A glutamate on a helix of 6-pyruvoyl tetrahydrobiopterin synthase was the landmark of this site: the starting nanobody's CDR2 hydrogen-bonded to it through its backbone, with CDR1 and CDR3 covering the neighbouring surface. All structures and binding effects here were predicted, so experiments might show otherwise.

Target: MTERIGYITRVQSFSACHRLHLTDEENKEVYGKCNNPYGHGHNYKVEVTVRGKIDPVTGMVMNLTDLKRCIEEVIMIPLDHKNLDKDVPYFADVVSTTENLAIYIWDNMAKALPASLLYEIRIHETDKNIVVYRGE

Starting nanobody: EVQLVESGGGVVQPGGSLRLSCAASGFPFSKYFMYWYRQAAGIERELIASILPYGARLYVDSVKGRFTISRDNSENTMYLQMNSLRAEDTGLYYCAAFNVMAKPDDPGYWGQGTLVTVSS

A model of the two together, with the target as the first chain:
């Protein structure tokens, strides 16, 4: 039997807000369009992809219940309904761009998952604004 | 001062069982990712199991179904129940702790290890 490699993706959505780190002029324009007095809110959609051998006995790359629980503890519990800049210590010193959010999620997912399974973090900030990070 | 102290290692026959403990102090245990690593002679230290702050448990394939990781936040202690032990499980077993949501350069905490020997 030929060894086969699979990719599985689990998708989750969460809501969070963050401040823009702009000049005073840019801040006035952006806040003038925002209904949230504490910054911009987003409904993020995050896609976590793992890559590995498809186990010949179980037929899986990894247990999807395990992946679901990992995403809940690493992404959902810490970030959902949070202010990234105030409630998440990492973003006290790091600008809360979607790119940096992807790096944050990658780093913590990589700590949680068995070695070398994590392949890609893909974040939809909006339907049209997508960030992809692969740990590079 | 932070301490992670492993115990419960020993000599056991193939097919036997051991229960390892990792007693933690000096940090907010319930907020940390907790891990068991093992190191066989001449091999790099490998992650074998992890338990996240809210109870998610993750295992490498070689121990899945045989080992069970658990934690007791009221006693600041993590456990590894090891069943159906094999010769290849022989090695030095370490516990490790990393803060949830810490900066990427946080070094984490490590114990000194407890020796497990599986031999007939």
């Amino acid at each position: 039997m030929t060894e086969r490699i699979g990719y599985i993706t689990r998708v989750q959505s969460f809501s969070a807000c963050h401040r823009l780190h702009l000049t005073d002029e840019e801040n006035k324009e952006v806040y003038g369009k925002c209904n949230n007095p504490y910054g911009h809110g987003h409904n993020y959609k995050v896609e976590v992809t793992v890559r590995g051998k498809i186990d010949p006995v179980t037929g899986m790359v990894m247990n999807l219940t395990d992946l679901k629980r990992c995403i809940e503890e690493v992404i959902m519990i810490p970030l959902d309904h949070k202010n990234l800049d105030k409630d998440v210590p990492y973003f006290a010193d790091v600008v809360s761009t979607t790119e940096n959010l992807a790096i944050y999620i990658w780093d913590n997912m990589a700590k949680a998952l068995p070695a070398s399974l994590l392949y890609e973090i893909r974040i939809h900030e909006t339907d049209k604004n997508i960030v992809v990070y692969r740990g590079e | 001062e932070v301490q992670l102290v492993e115990s419960g290692g020993g000599v056991v026959q193939p097919g036997g069982s051991l229960r390892l403990s990792c007693a933690a102090s000096g940090f907010p245990f319930s907020k940390y990712f907790m891990y068991w690593y093992r190191q066989a002679a001449g091999i790099e230290r490998e992650l074998i199991a992890s338990i996240l702050p809210y109870g998610a448990r993750l295992y490498v394939d070689s121990v899945k179904g045989r080992f069970t990781i658990s934690r007791d936040n009221s006693e600041n202690t993590m456990y590894l129940q090891m069943n159906s032990l094999r010769a290849e499980d022989t090695g030095l077993y370490y516990c490790a702790a990393f803060n949830v949501m810490a900066k990427p350069d946080d070094p984490g905490y490590w114990g000194q290890g407890t020796l497990v020997t599986v031999s007939s």

Numbering runs sequentially along each chain, not by an antibody scheme. Each step mutated the parent sequence, meaning the best nanobody so far.

## Step 1: Y54S

Y54 in CDR2 lay against target E73 and I77, its backbone hydrogen-bonded to E73. Y54S probably left the nanobody binding far less tightly. No reliable pose emerged, suggesting that serine was too small to replace the ring's packing.

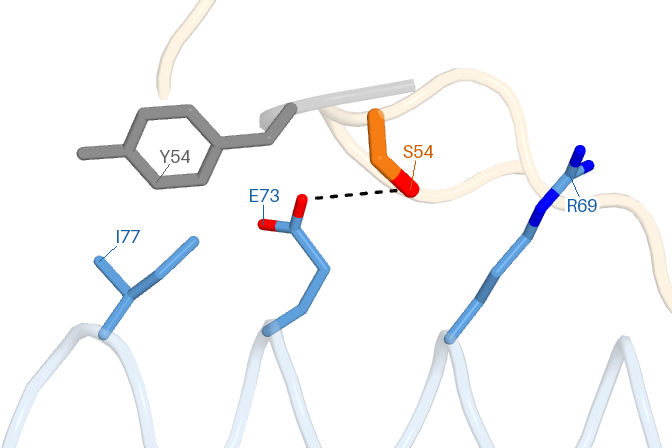
Y54S near target R69, E73 and I77, with the old side chain gray, the new one orange and target residues blue. Dashes in these pictures mark polar contacts in a single prediction; a bond that most other predictions lack is treated as absent in the text.

## Step 2: Y35D

Y35 in CDR1 rested on target K111 and hydrogen-bonded to its backbone. With Y35D, predicted affinity fell sharply. The complex could not be placed with confidence; aspartate presumably lacked tyrosine's reach and hydrogen-bond donor.

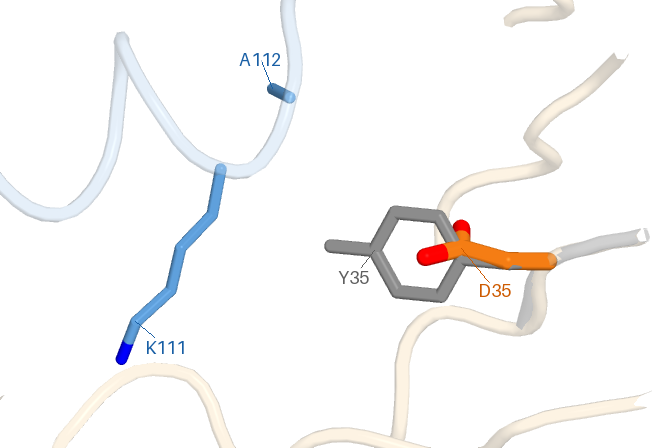
Y35D laid onto the parent's pose, with target K111 and A112.

## Step 3: L58N, M101W and P104T

L58 in CDR2 touched target D66 and A112. In CDR3, M101 met target P78 and Y104, and P104 met target Y90. The triple variant was predicted to be a much worse binder than the parent sequence. It had no dependable pose, and no single mutation could be blamed.

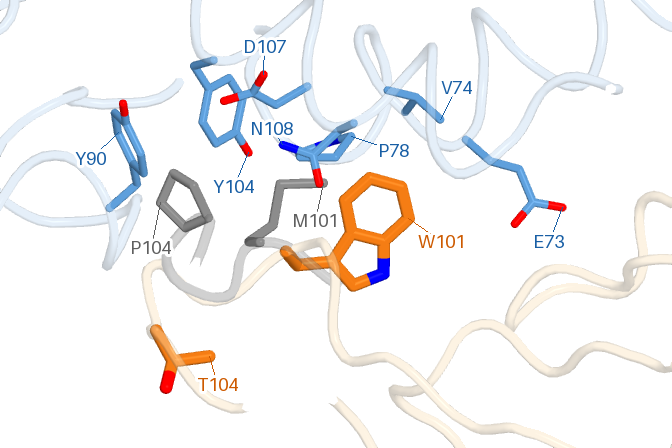
M101W and P104T laid onto the parent's pose, with target residues including P78, Y90 and Y104.

## Step 4: A56L

A56 in CDR2 sat against target R69 and E73. A56L was expected to tighten binding and was carried forward. Leucine kept the backbone bond to E73 and covered target D66, R69 and C70, likely burying more of the helix. Binder V100 and M101 gained backbone hydrogen bonds, while CDR1 lost some contact with target K111.

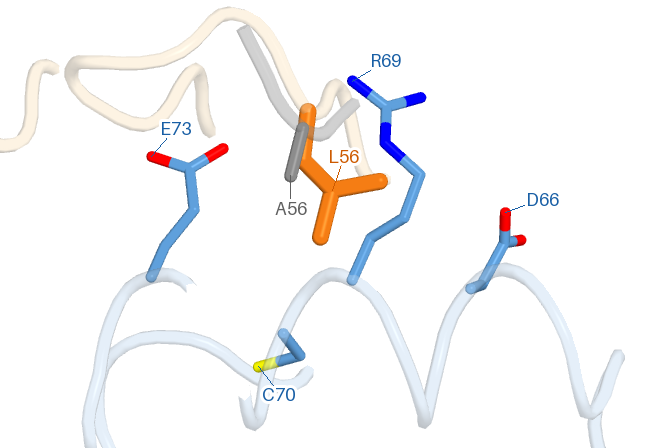
A56L with target D66, R69, C70 and E73.

## Step 5: V100P

V100 in CDR3 touched target P78 and N108, with backbone bonds to target Y104 and N108. On mutation to proline, computed affinity fell. Only the Y104 bond survived, perhaps because proline constrained the loop and has no backbone NH.

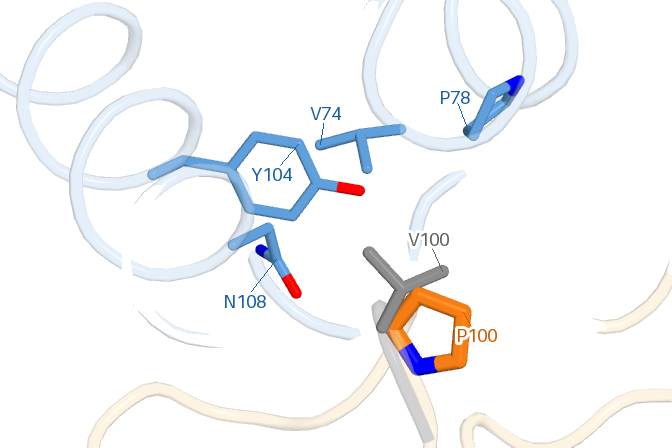
V100P with target V74, P78, Y104 and N108.

## Step 6: M101L

M101 now lay on target P78 and P89, bonded backbone to backbone with target Y90. The M101L variant was modelled as about as good a binder as the parent sequence, which stayed. Leucine contacted target Y90, D107, N108 and K111, and its backbone bonded to N108, apparently an even trade.

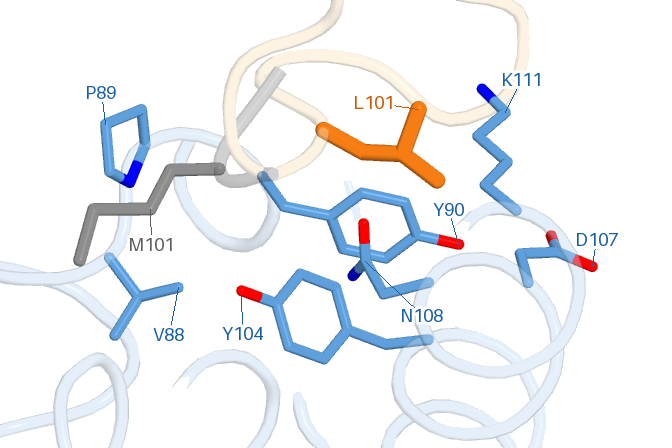
M101L with target residues including Y90, D107, N108 and K111.

## Step 7: Y35R

In this parent, Y35 only grazed target K111 and A112. Y35R probably left binding far weaker. No convincing pose formed, possibly because arginine brought positive charge near K111. Since aspartate had also failed, the position seemed to prefer a neutral ring.

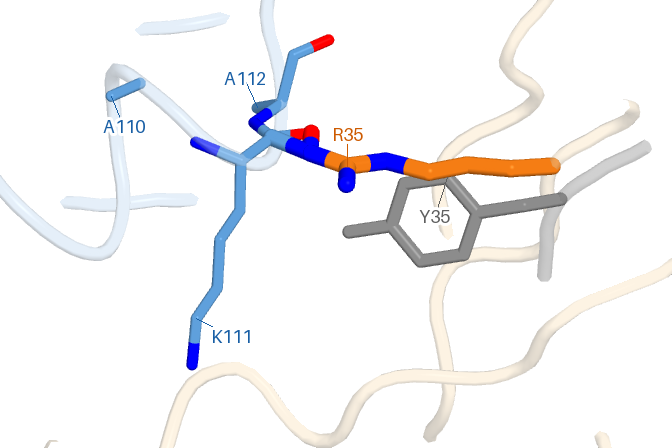
Y35R with target A110, K111 and A112.

## Step 8: F33I and Y54F

F33 in CDR1 touched target V74 and A112, and Y54 lay on target E73 and I77. With both mutated, predicted affinity held roughly steady, and neither change was kept. I33 retained only A112, while F54 preserved tyrosine's contacts, suggesting that the hydroxyl mattered little.

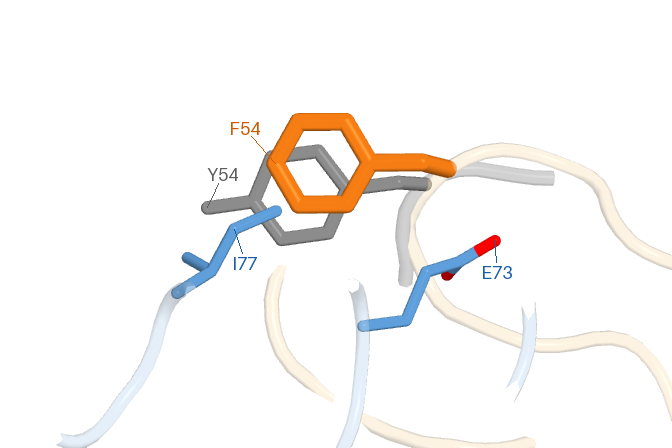
Y54F with target E73 and I77.

## Step 9: Y54H, G55H and F98I

Y54 covered target E73 and I77, G55 brushed target R69 and E73, and F98 in CDR3 leaned on target K111. This variant was a worse predicted binder than the parent sequence. H54 added hydrogen bonds but lost I77, while H55 and I98 kept their predecessors' contacts. Binder M101 also lost its bond to target Y90. Either loss may have contributed.

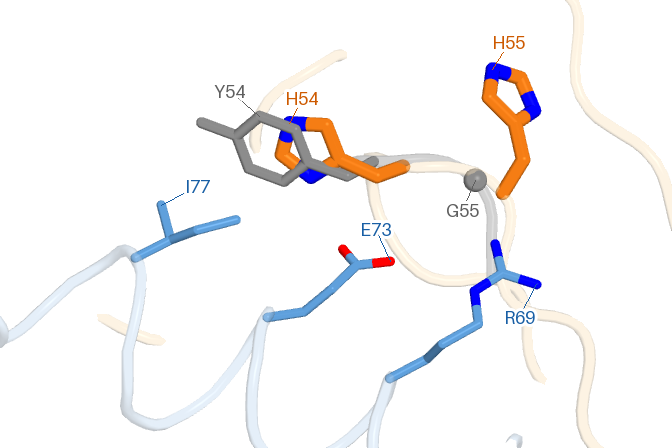
Y54H and G55H with target R69, E73 and I77.

## Step 10: Y54R

Arginine replaced the tyrosine lying across target E73 and I77. Y54R was predicted to make binding tighter and joined the parent sequence. Its contacts were unchanged, and binder L58 slipped off target D66, so contacts alone did not explain the gain. Plausibly the long chain preserved packing while its charge suited target E72 and E73, though no salt bridge appeared.

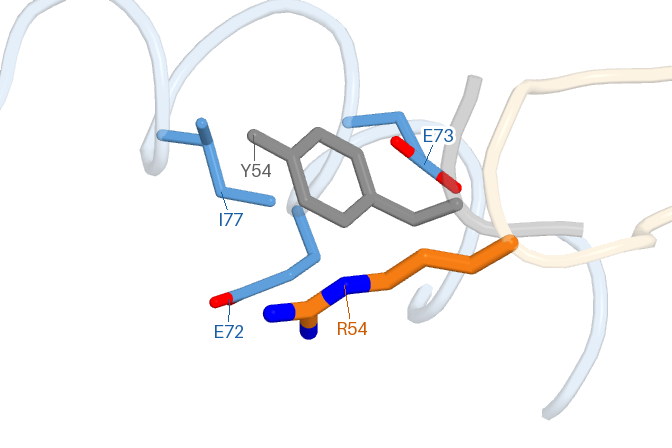
Y54R with target E72, E73 and I77.

## Step 11: R54L and L56V

R54 touched target E73 and I77, and L56 spanned target D66, R69 and C70. With both shortened, modelled affinity dropped steeply. L54 lost I77 and V56 kept only R69. Reduced coverage of the helix was the likely cause, though the two effects could not be separated.

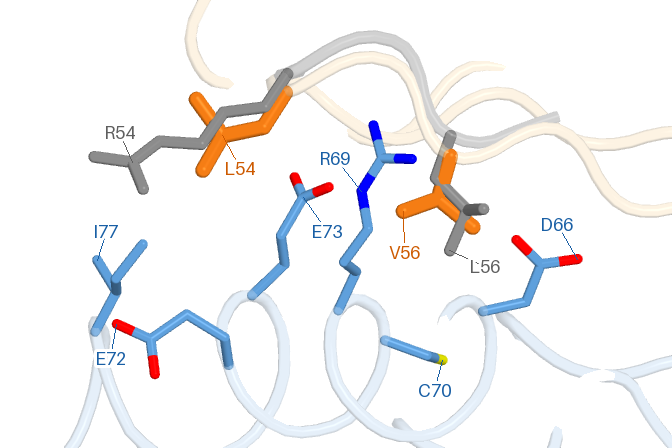
R54L and L56V with target D66, R69, C70, E72, E73 and I77.

## Step 12: P53A, L58F and M101D

P53 in CDR2 hardly reached target E73, L58 skimmed the patch around target M62 and P114, and M101 rested on target P78, V88 and P89. The variant was a better predicted binder than the parent sequence and replaced it. A53 made a backbone bond to E73, plausibly through the NH that proline lacks. F58 settled against target M62, D66, C70 and P114, while D101 kept P89 and the backbone bond to target Y90. The credit belonged to the set.

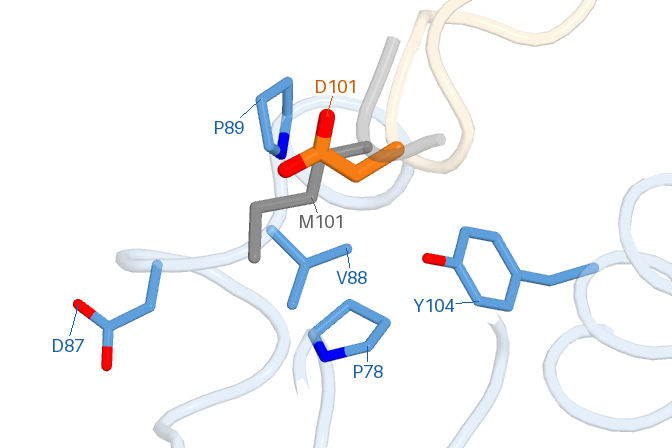
M101D with target P78, D87, V88, P89 and Y104.

## Step 13: V100L and D101M

V100 contacted target N108, and D101 contacted target P89 and Y90. Together, V100L and D101M were expected to strengthen binding, and both were kept. L100 reached target V74 and P78 as well as N108. M101 lay against target Y90 and D107, its backbone bonded to N108. The added nonpolar contact may have outweighed the lost salt bridge between binder K103 and target D93.

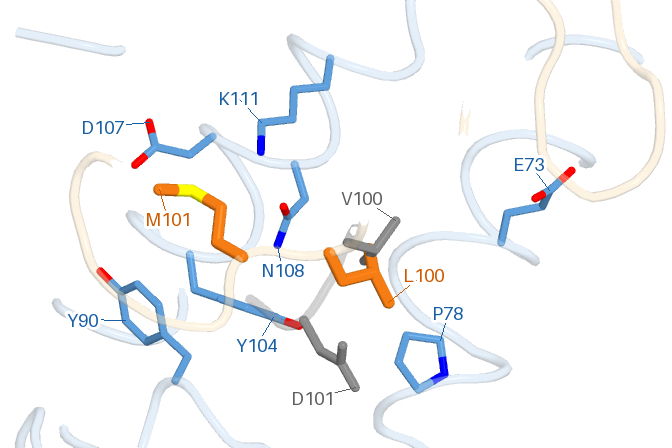
V100L and D101M with target residues including P78, Y90, D107 and N108.

## Step 14: R54N and M101G

R54 stretched over target E73 and I77, and M101 over target Y90 and D107. With these mutations, computed affinity fell a long way. N54 hydrogen-bonded to target R69 and E73 but lost I77, and G101 made only backbone bonds. As in step 9, extra hydrogen bonds seemed a poor substitute for packing.

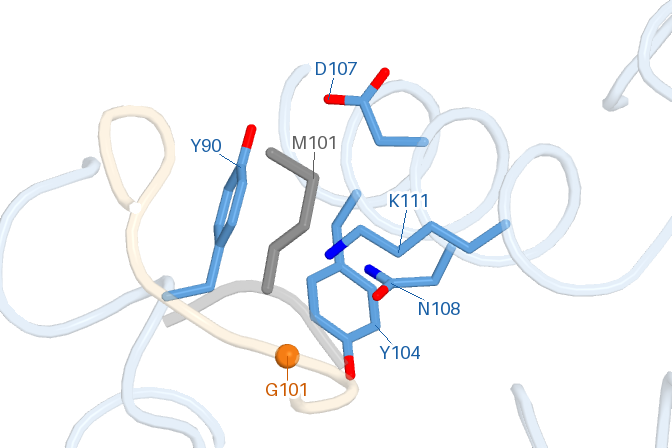
M101G with target Y90, Y104, D107, N108 and K111.

## Step 15: L52H and A53K

L52 in CDR2 touched target E73 and A112, and binder A53 bonded to E73 through its backbone. The double variant was modelled as a much worse binder than the parent sequence. H52 hydrogen-bonded to both target residues, but K53 lost the backbone bond, and binder L100 left target V74 and P78. The polar pair may have shifted how the nanobody sat.

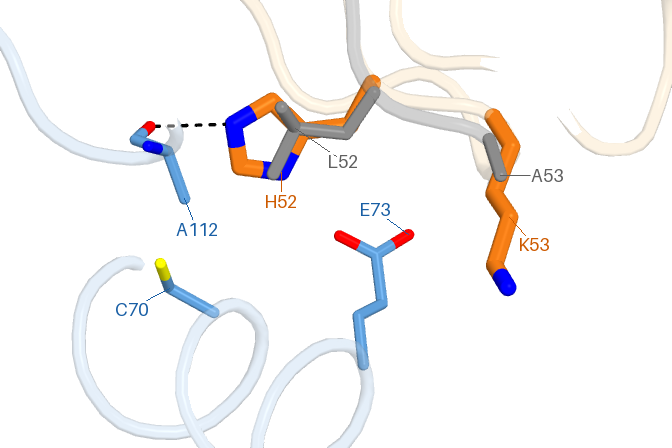
L52H and A53K with target C70, E73 and A112.

## Step 16: F58L

F58 covered target M62, D66, C70 and P114. Reverting it to leucine probably left binding far weaker. L58 kept only D66 and P114, and contacts gained elsewhere did not compensate. This isolated one mutation from step 12 and suggested that the larger ring filled the patch better.

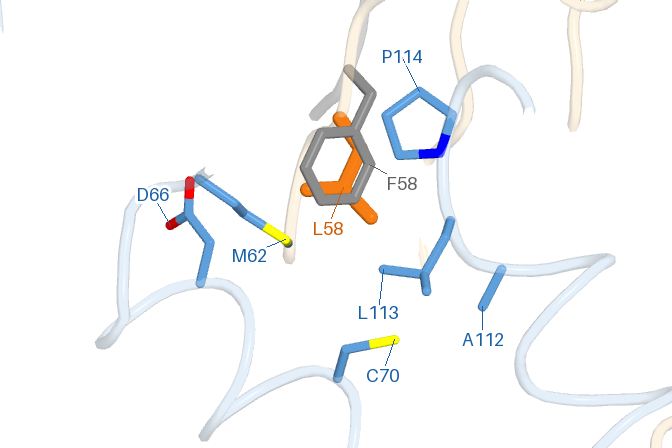
F58L with target M62, D66, C70, A112, L113 and P114.

## Step 17: N99I

N99 in CDR3 hydrogen-bonded through its backbone to target K111. With N99I, predicted affinity declined. Isoleucine made no lasting target contact, perhaps because its branched side chain disfavored the loop shape behind that bond.

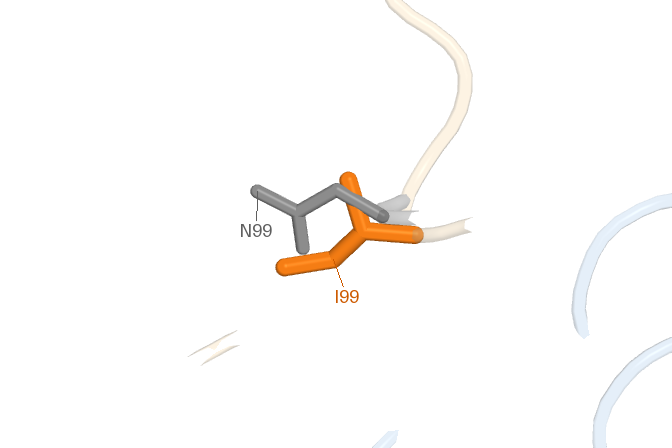
N99I, with no target residue close enough to be drawn.

## What the predictions favored

The best design came from step 13. It carried P53A, Y54R, A56L, L58F and V100L, had a confidently modelled interface, and was predicted to bind far better than the start.

Final nanobody: EVQLVESGGGVVQPGGSLRLSCAASGFPFSKYFMYWYRQAAGIERELIASILARGLRFYVDSVKGRFTISRDNSENTMYLQMNSLRAEDTGLYYCAAFNLMAKPDDPGYWGQGTLVTVSS

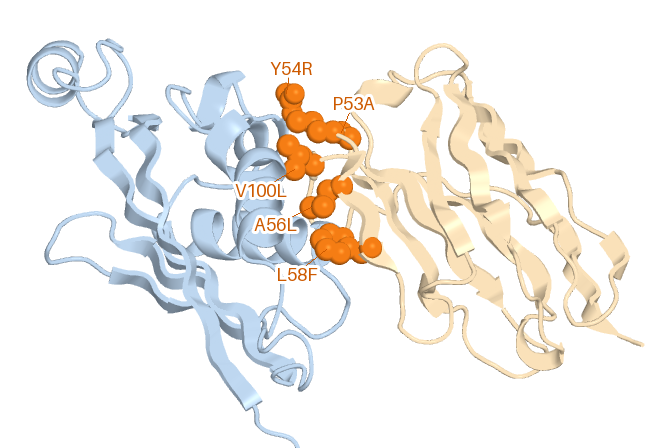
The final complex, with the target pale blue, the binder pale orange and side chains that differ from the start as orange spheres.

The predictions favored a CDR2 that held target E73 through the backbone of binder positions 53 and 54 and surrounded it with packing. Position 54 did best with a side chain reaching target I77, arginine ahead of the aromatics. Leucine at 56 suited the helix at target D66 and R69, and phenylalanine at 58 suited the patch at target M62 and P114. In CDR1, they favored keeping Y35 beside target K111. In CDR3, they favored N99 followed by the nonpolar pair L100 and M101, with leucine also tolerated at 101 in an earlier parent.

The changes to avoid, by these predictions, were charge at 35, serine at 54, leucine at 58, isoleucine at 99 and proline at 100. Combinations that shortened both 54 and 56, or made 52 and 53 polar, also fared badly, and new hydrogen bonds repeatedly failed to make up for lost packing.